Fitting a minibinder to a bacterial YchJ-like domain

A binder at this site has to deal with mixed chemistry. The target, a bacterial YchJ-like middle NTF2-like domain-containing protein, presents strands where hydrophobic side chains lie among charged ones, along with a pocket lined with aromatic rings. The starting 92-residue minibinder laid its third helix across the strands and reached the pocket with its C-terminal loop. All structures and binding effects described here came from computational prediction, with none measured in a laboratory.

Target sequence: MTVSLCPCLSNKTYQTCCKPFHDGVAFPKTAIELMRSRYSAYVLQLTDYLVLSTHPDKQNRGLKESILQSMKDTQWINLKILKSSLGLEIDKIGKVEFQADYINSNNHETLHEISRFKRHKSNWVYYDGIIMNNP

Starting binder: MSREEILRLLREAAREAREEGASREEFNRRLAELLERYKRRFIPREEGVSEEEYARRYADAVRGLLFDAIDDLLDAAGDLRGRFGFPPYYFG

Each variant was made from the best design so far, the incumbent, and compared with it. Changes always refer to the binder.

1. The changes I70->D and P88->S had a negative predicted effect. In helix 3, I70 had packed against the target's K95, I114, R116 and I130, while P88, in the loop, only grazed target S70. The variant could not be placed reliably. Putting a carboxylate into a partly hydrophobic contact plausibly cost more than the nearby positive charges repaid, although the two changes were not separated.

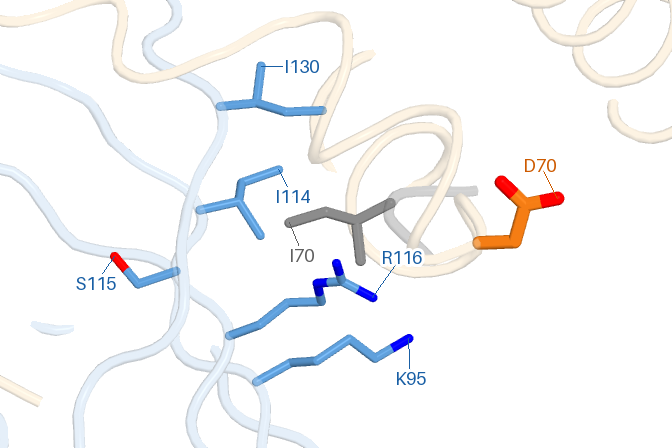
I70->D laid onto the earlier design's pose, with the old side chain gray, the new one orange and target residues, including K95, I114, R116 and I130, blue. The close-ups each come from a single predicted structure, whose polar contacts are dashed; the description keeps to bonds found in a majority of the models.

2. With I70->F and F91->T, computed binding went down. The binder's F91 had sat in the pocket among target Y39, Y42, W76, F98, A100 and L111. Threonine offers much less surface to such a lining, while a rigid ring at position 70 may have crowded the strands. With no dependable model of the complex, either explanation remained possible.

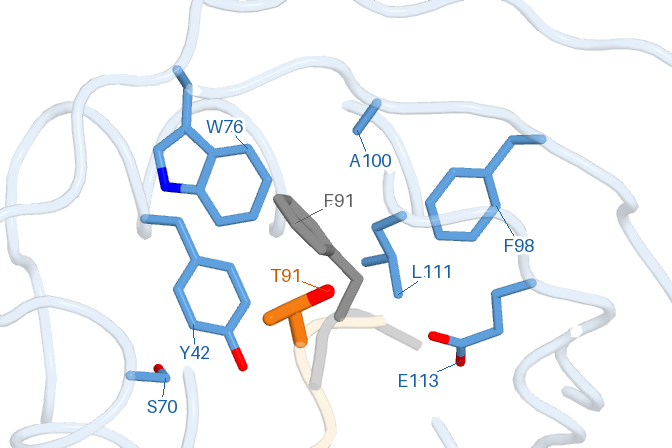
F91->T with target residues including Y42, W76, F98 and L111.

3. A variant carrying R63->Y and L74->K underperformed in silico. On helix 3, R63 had formed a salt bridge with target E97, and L74 had rested on target R116, D128, G129 and I130. Tyrosine cannot supply that ion pair, and lysine would bring a positive charge near the target's R116. These were only candidate causes, since the binding mode became uncertain.

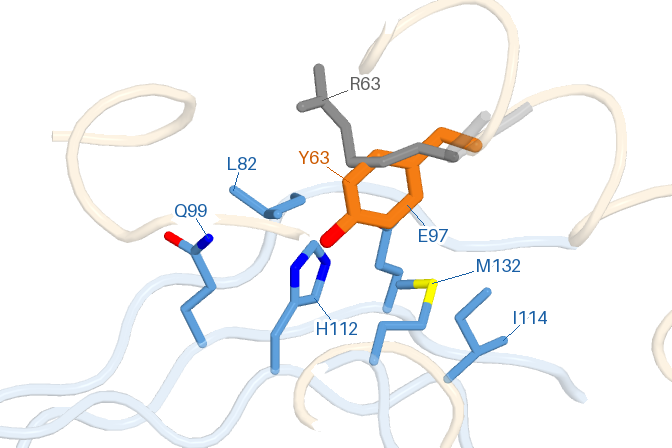
R63->Y laid onto the earlier design's pose, with target residues including E97 and H112.

4. Together, P88->M and G92->S were predicted to be harmful. The binder's terminal G92 had hydrogen-bonded through its backbone to target R38 and E113, whereas P88 had made little contact. Replacing proline and glycine alters the shapes a loop prefers, which may have mattered, but no trustworthy placement emerged to show it.

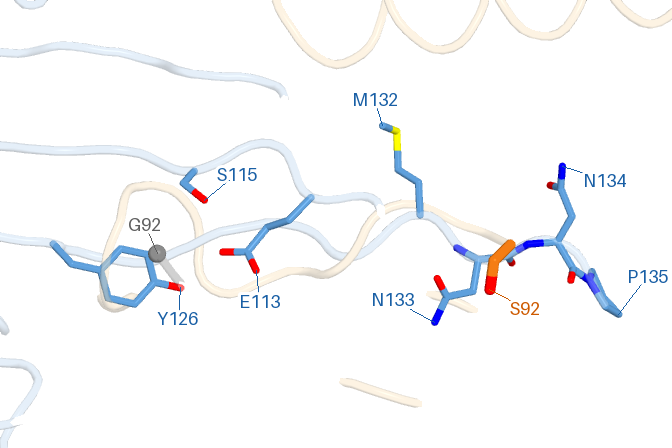
G92->S laid onto the earlier design's pose, with target residues including E113, S115 and Y126.

5. The single change F91->Y was predicted to be harmless, leaving computed binding about level. The pose shifted, and the tyrosine kept the packing against target W76 and L111 but lost the other pocket contacts and the backbone hydrogen bond to target R38. The loop appeared able to accommodate a hydroxyl by repositioning. The starting design remained the incumbent.

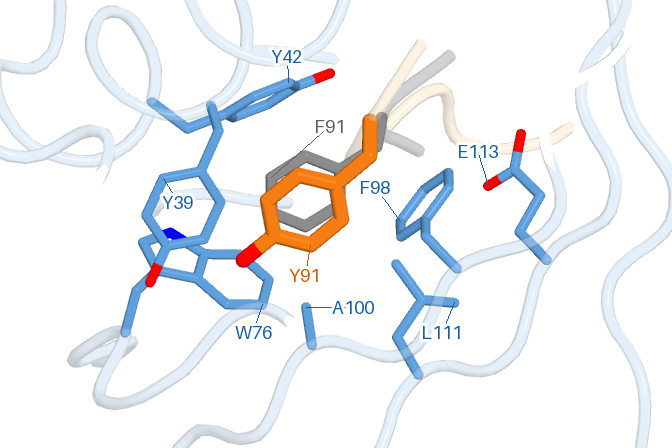
F91->Y with target residues including Y42, W76, F98 and L111.

6. With F84->Q, the variant came out far ahead in the prediction. In the loop, F84 had lacked a consistent partner on the target, and glutamine merely brushed target N60. Elsewhere, binder P88 gained packing on target W76 and binder Y90 on target Y126, while binder L74 lost target D128. The glutamine's own contact hardly explained the gain; removing an unpartnered hydrophobic ring may have helped the loop settle. This variant became the incumbent.

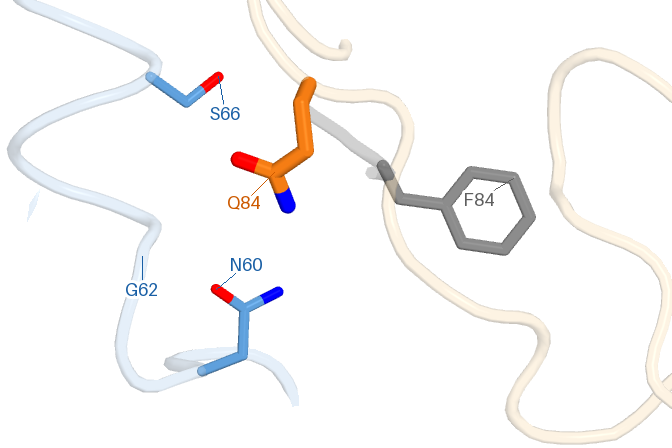
F84->Q, with the old binder laid onto the new pose, beside target N60, G62 and S66.

7. The predicted effect of R24->H with D71->T was strongly negative. From helix 2, R24 had hydrogen-bonded to the backbone of target G129, but histidine held no lasting contact. On helix 3, D71 had formed a salt bridge with target R116, which threonine only skimmed. Lost reach and lost charge pairing were both plausible causes.

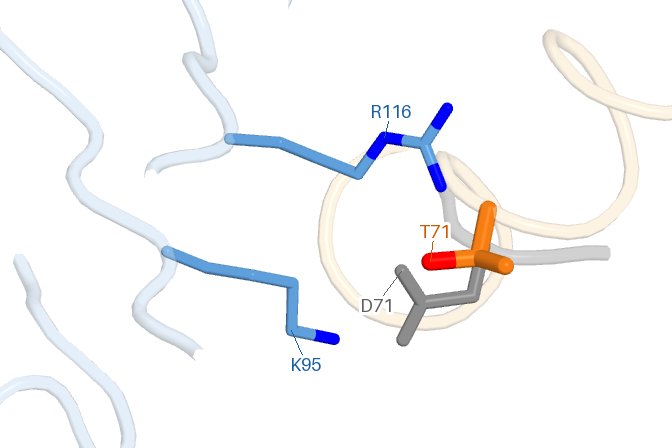
D71->T with target K95 and R116.

8. After R83->N, computed binding went down sharply. This loop arginine had only lightly touched target S66 and I131, and asparagine found no regular partner. The pose moved, however, and binder L73, D79 and P88 lost their respective contacts with target I130, K58 and W76. The penalty seemed to arise from that wider rearrangement more than from the arginine's own contacts.

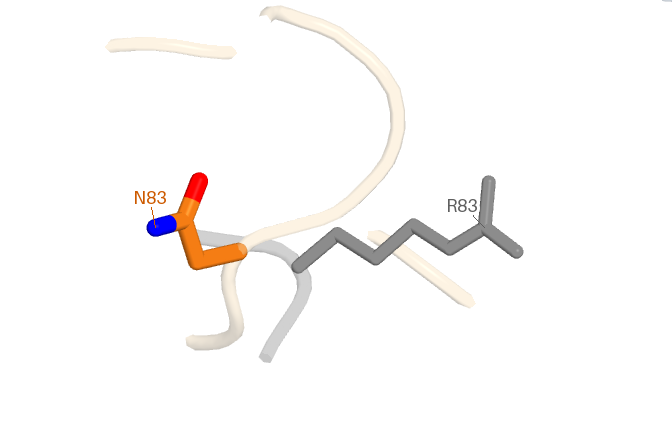
R83->N, with the old binder laid onto the new pose and no target residue close enough to be drawn.

9. The pair L74->N and G92->I had a roughly neutral predicted effect. Asparagine gave up leucine's packing on target R116, kept target I130, and hydrogen-bonded to target D128 and the G129 backbone. Where glycine had made only glancing contacts, isoleucine packed into the target's pocket against M35, R38, Y39, Y42, W76, F98 and L111. Binder P88 and Y90 meanwhile lost target W76 and Y126, so gains and losses may have cancelled. Neither change was kept.

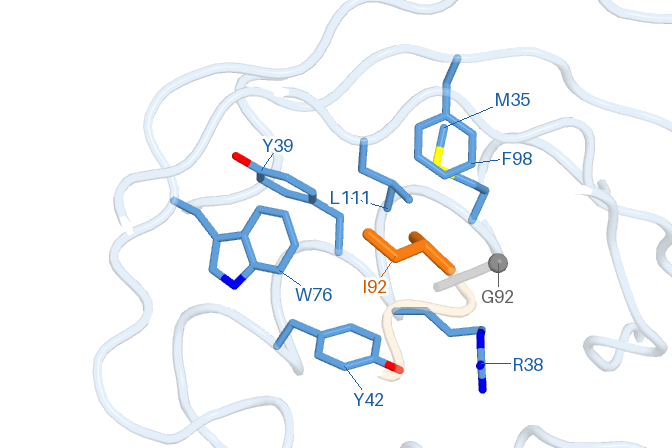
G92->I with target residues including M35, Y39, Y42, W76 and F98.

10. Combining P87->W with Y89->Q left the variant far behind in the prediction. In the loop, P87 had grazed target S70 and Y102, and the much larger tryptophan did no more than graze target I131. The binder's Y89 had packed on target L63, a contact glutamine did not maintain. Losing that packing or the proline's rigidity may have unsettled the loop.

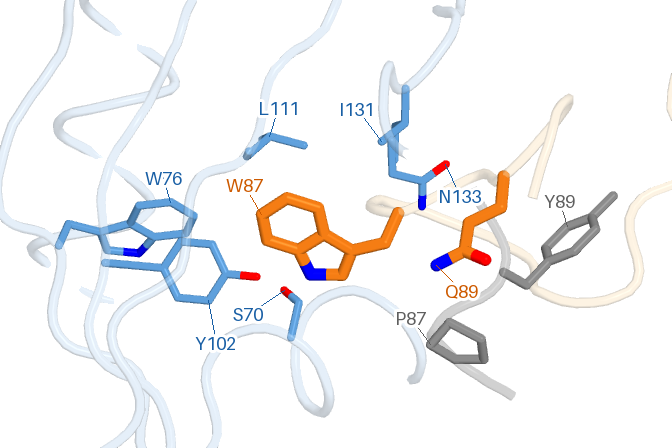
Y89->Q and P87->W, with the old binder laid onto the new pose, and target residues including S70, Y102 and I131.

11. The variant with D75->Q and F86->Y underperformed the incumbent in silico. On helix 3, D75 had made a salt bridge with target R116, whereas neutral glutamine had no persistent contact. The loop ring at position 86 moved from target S70 to target S66. The missing ion pair offered a simple explanation, though the added hydroxyl could also have contributed.

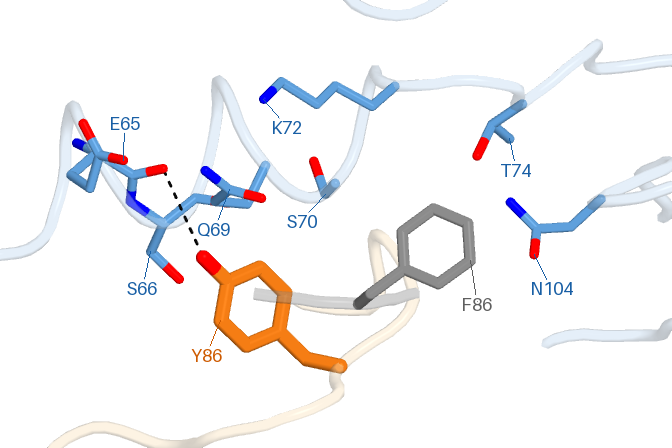
F86->Y with target residues including S66, Q69 and S70.

12. For L74->M with F91->Y, the predicted effect was positive. Methionine kept leucine's packing on target R116, G129 and I130 and added target D128, perhaps because its flexible chain followed the surface more closely. Position 91, previously in the pocket, no longer contacted the target consistently, and binder N28 gained a hydrogen bond to the backbone of target I131. F91->Y had been neutral alone, but in a different background, so the credit could not be assigned. Both changes entered the incumbent.

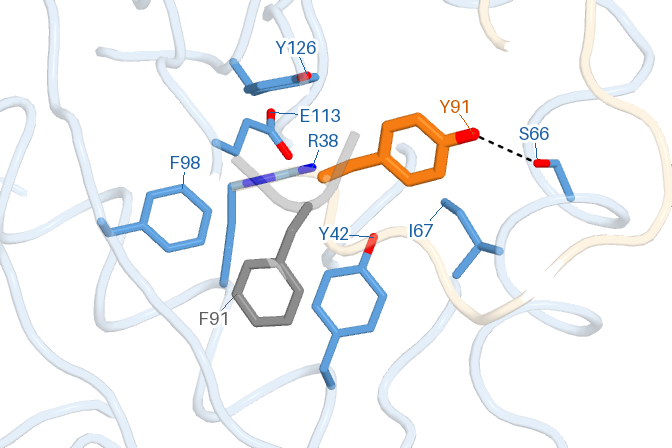
F91->Y with target residues including R38, Y42, F98 and E113.

13. With R83->N and P87->S, the variant outperformed the incumbent in silico. Arginine had just brushed target S66, whereas asparagine hydrogen-bonded to the backbone of target Y127 and packed on target D128. Serine lightly touched target S70, L111 and I131, where proline had no stable contact. Binder Q84 gained packing on target S66 and I67, and binder R24 on target I131, although binder M74 lost target R116. R83->N alone had been strongly harmful in the earlier prediction, so its effect apparently depended on context, perhaps on a loop freed of a proline. Both changes were carried forward.

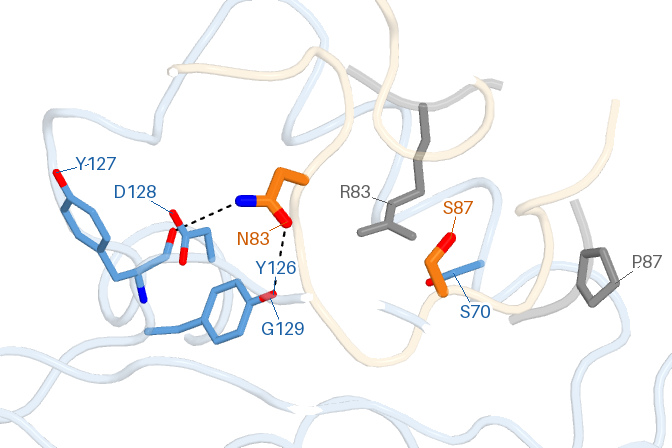
R83->N and P87->S, with the old binder laid onto the new pose, and target residues including S70, Y127 and D128.

14. Computed binding went down steeply with D71->Y and G85->I. The first change removed the helix 3 salt bridge to target R116. The second put a branched side chain on a loop glycine whose backbone had hydrogen-bonded to target Y42 and Y126, where space was probably tight. The complex could not be modelled with confidence, and either change might have been responsible.

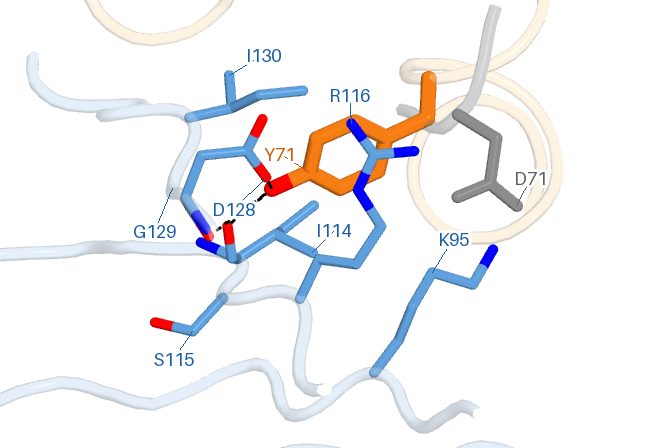
D71->Y with target residues including K95 and R116.

15. The changes V62->A and L66->A were predicted to be very harmful. Both lay in helix 3, where L66 had packed on target M132 and V62 had no sustained target contact. No reliable pose was found. The smaller side chains may have given up hydrophobic contact with the target, weakened the binder's own packing, or both.

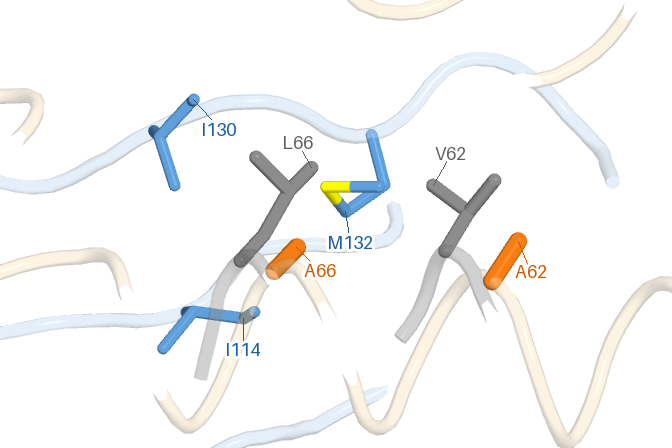
L66->A and V62->A with target I114, I130 and M132.

16. On its own, I70->M had a large negative predicted effect. Methionine retained isoleucine's contacts with target K95, I114, R116, G129 and I130 and even added S115. Yet the pose shifted, and binder R24 lost its salt bridge to target E113, its hydrogen bond to target Y126 and its packing on target I131. Isoleucine's compact, branched shape apparently seated the helix in a way that hydrophobicity alone could not.

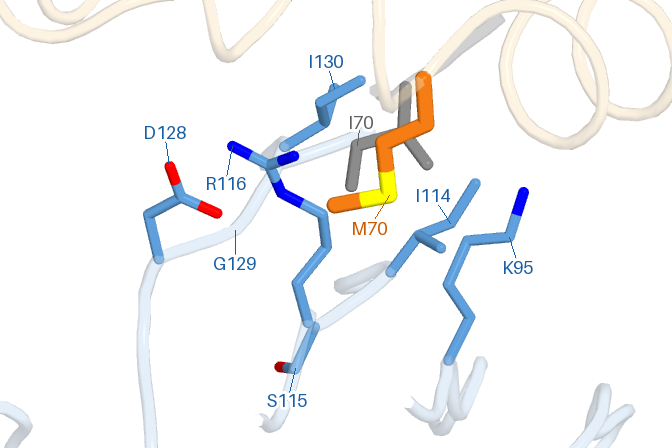
I70->M with target residues including K95, I114, S115, R116 and I130.

17. A variant with V62->F and I70->H came out far behind in the prediction, and its placement was uncertain. Histidine put a polar ring where isoleucine had packed against target I114 and I130, and its poor showing fitted the other substitutions there. A bulky phenylalanine at position 62, which had not engaged the target, might also have disturbed the binder's fold.

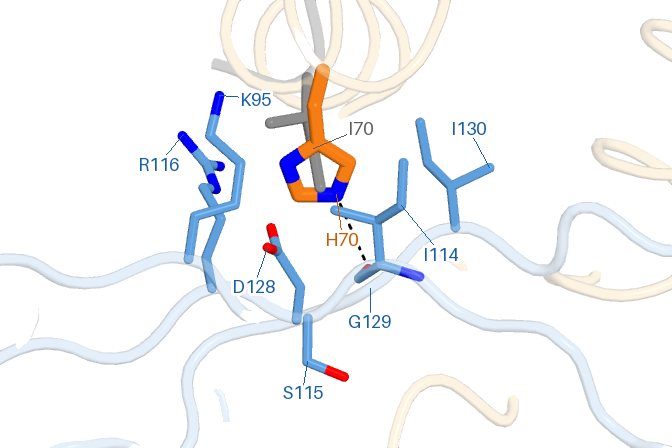
I70->H with target residues including K95, I114, R116 and I130.

18. The lone change L73->K sent computed binding far down. In helix 3, L73 had packed on target I130, and with lysine the model gave no convincing pose. A charged group was probably a poor partner for that hydrophobic side chain.

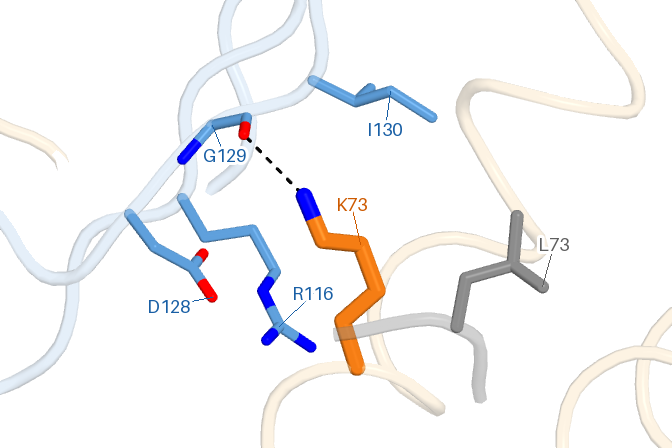
L73->K with target R116, D128, G129 and I130.

The best design was variant 13, which carried L74->M, R83->N, F84->Q, P87->S and F91->Y. It came out far ahead of the start in the prediction, with a confidently modelled interface. Its loop had rearranged so that binder F86 occupied the pocket first held by F91.

Final binder: MSREEILRLLREAAREAREEGASREEFNRRLAELLERYKRRFIPREEGVSEEEYARRYADAVRGLLFDAIDDLMDAAGDLRGNQGFSPYYYG

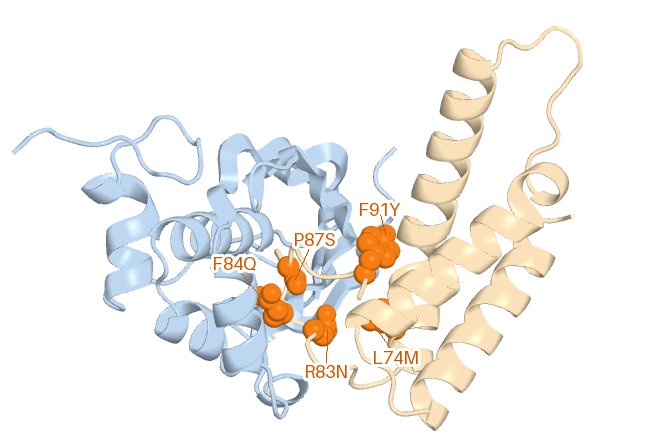
The whole final complex, with the target pale blue, the binder pale orange and side chains that differ from the start as orange spheres.

Along the target's strands, the predictions favored a closely fitted hydrophobic face on helix 3. The clearest preferences were isoleucine at binder position 70, against target I114 and I130, and leucine at 73, also against I130. Binder L66 covered target M132, and binder F67, never varied, packed on target K83 to S85, K95, E97 and I114. Position 74 was more permissive, accepting methionine or asparagine alongside other changes. The best model paired binder R63 with target E97, binder D71 and D75 with target R116, and binder R24 with target E113. Every variant replacing one of these charged binder residues fell behind, though always with a second change.

In the pocket, the predictions favored a hydrophobic occupant, finally binder F86 against target M35, Y39, Y42, W76, L79, F98, A100 and L111. Around it they favored polar loop residues, Q84 above all, and N83 together with S87, while the backbones of binder Q84 and G85 hydrogen-bonded to the target. They argued against reshaping position 70 or putting a charge at 73 and, less firmly, against breaking the salt bridges, trimming L66 or adding bulk at G85. Loop changes were best judged in context, since the same substitution could fare differently once its neighbors had changed.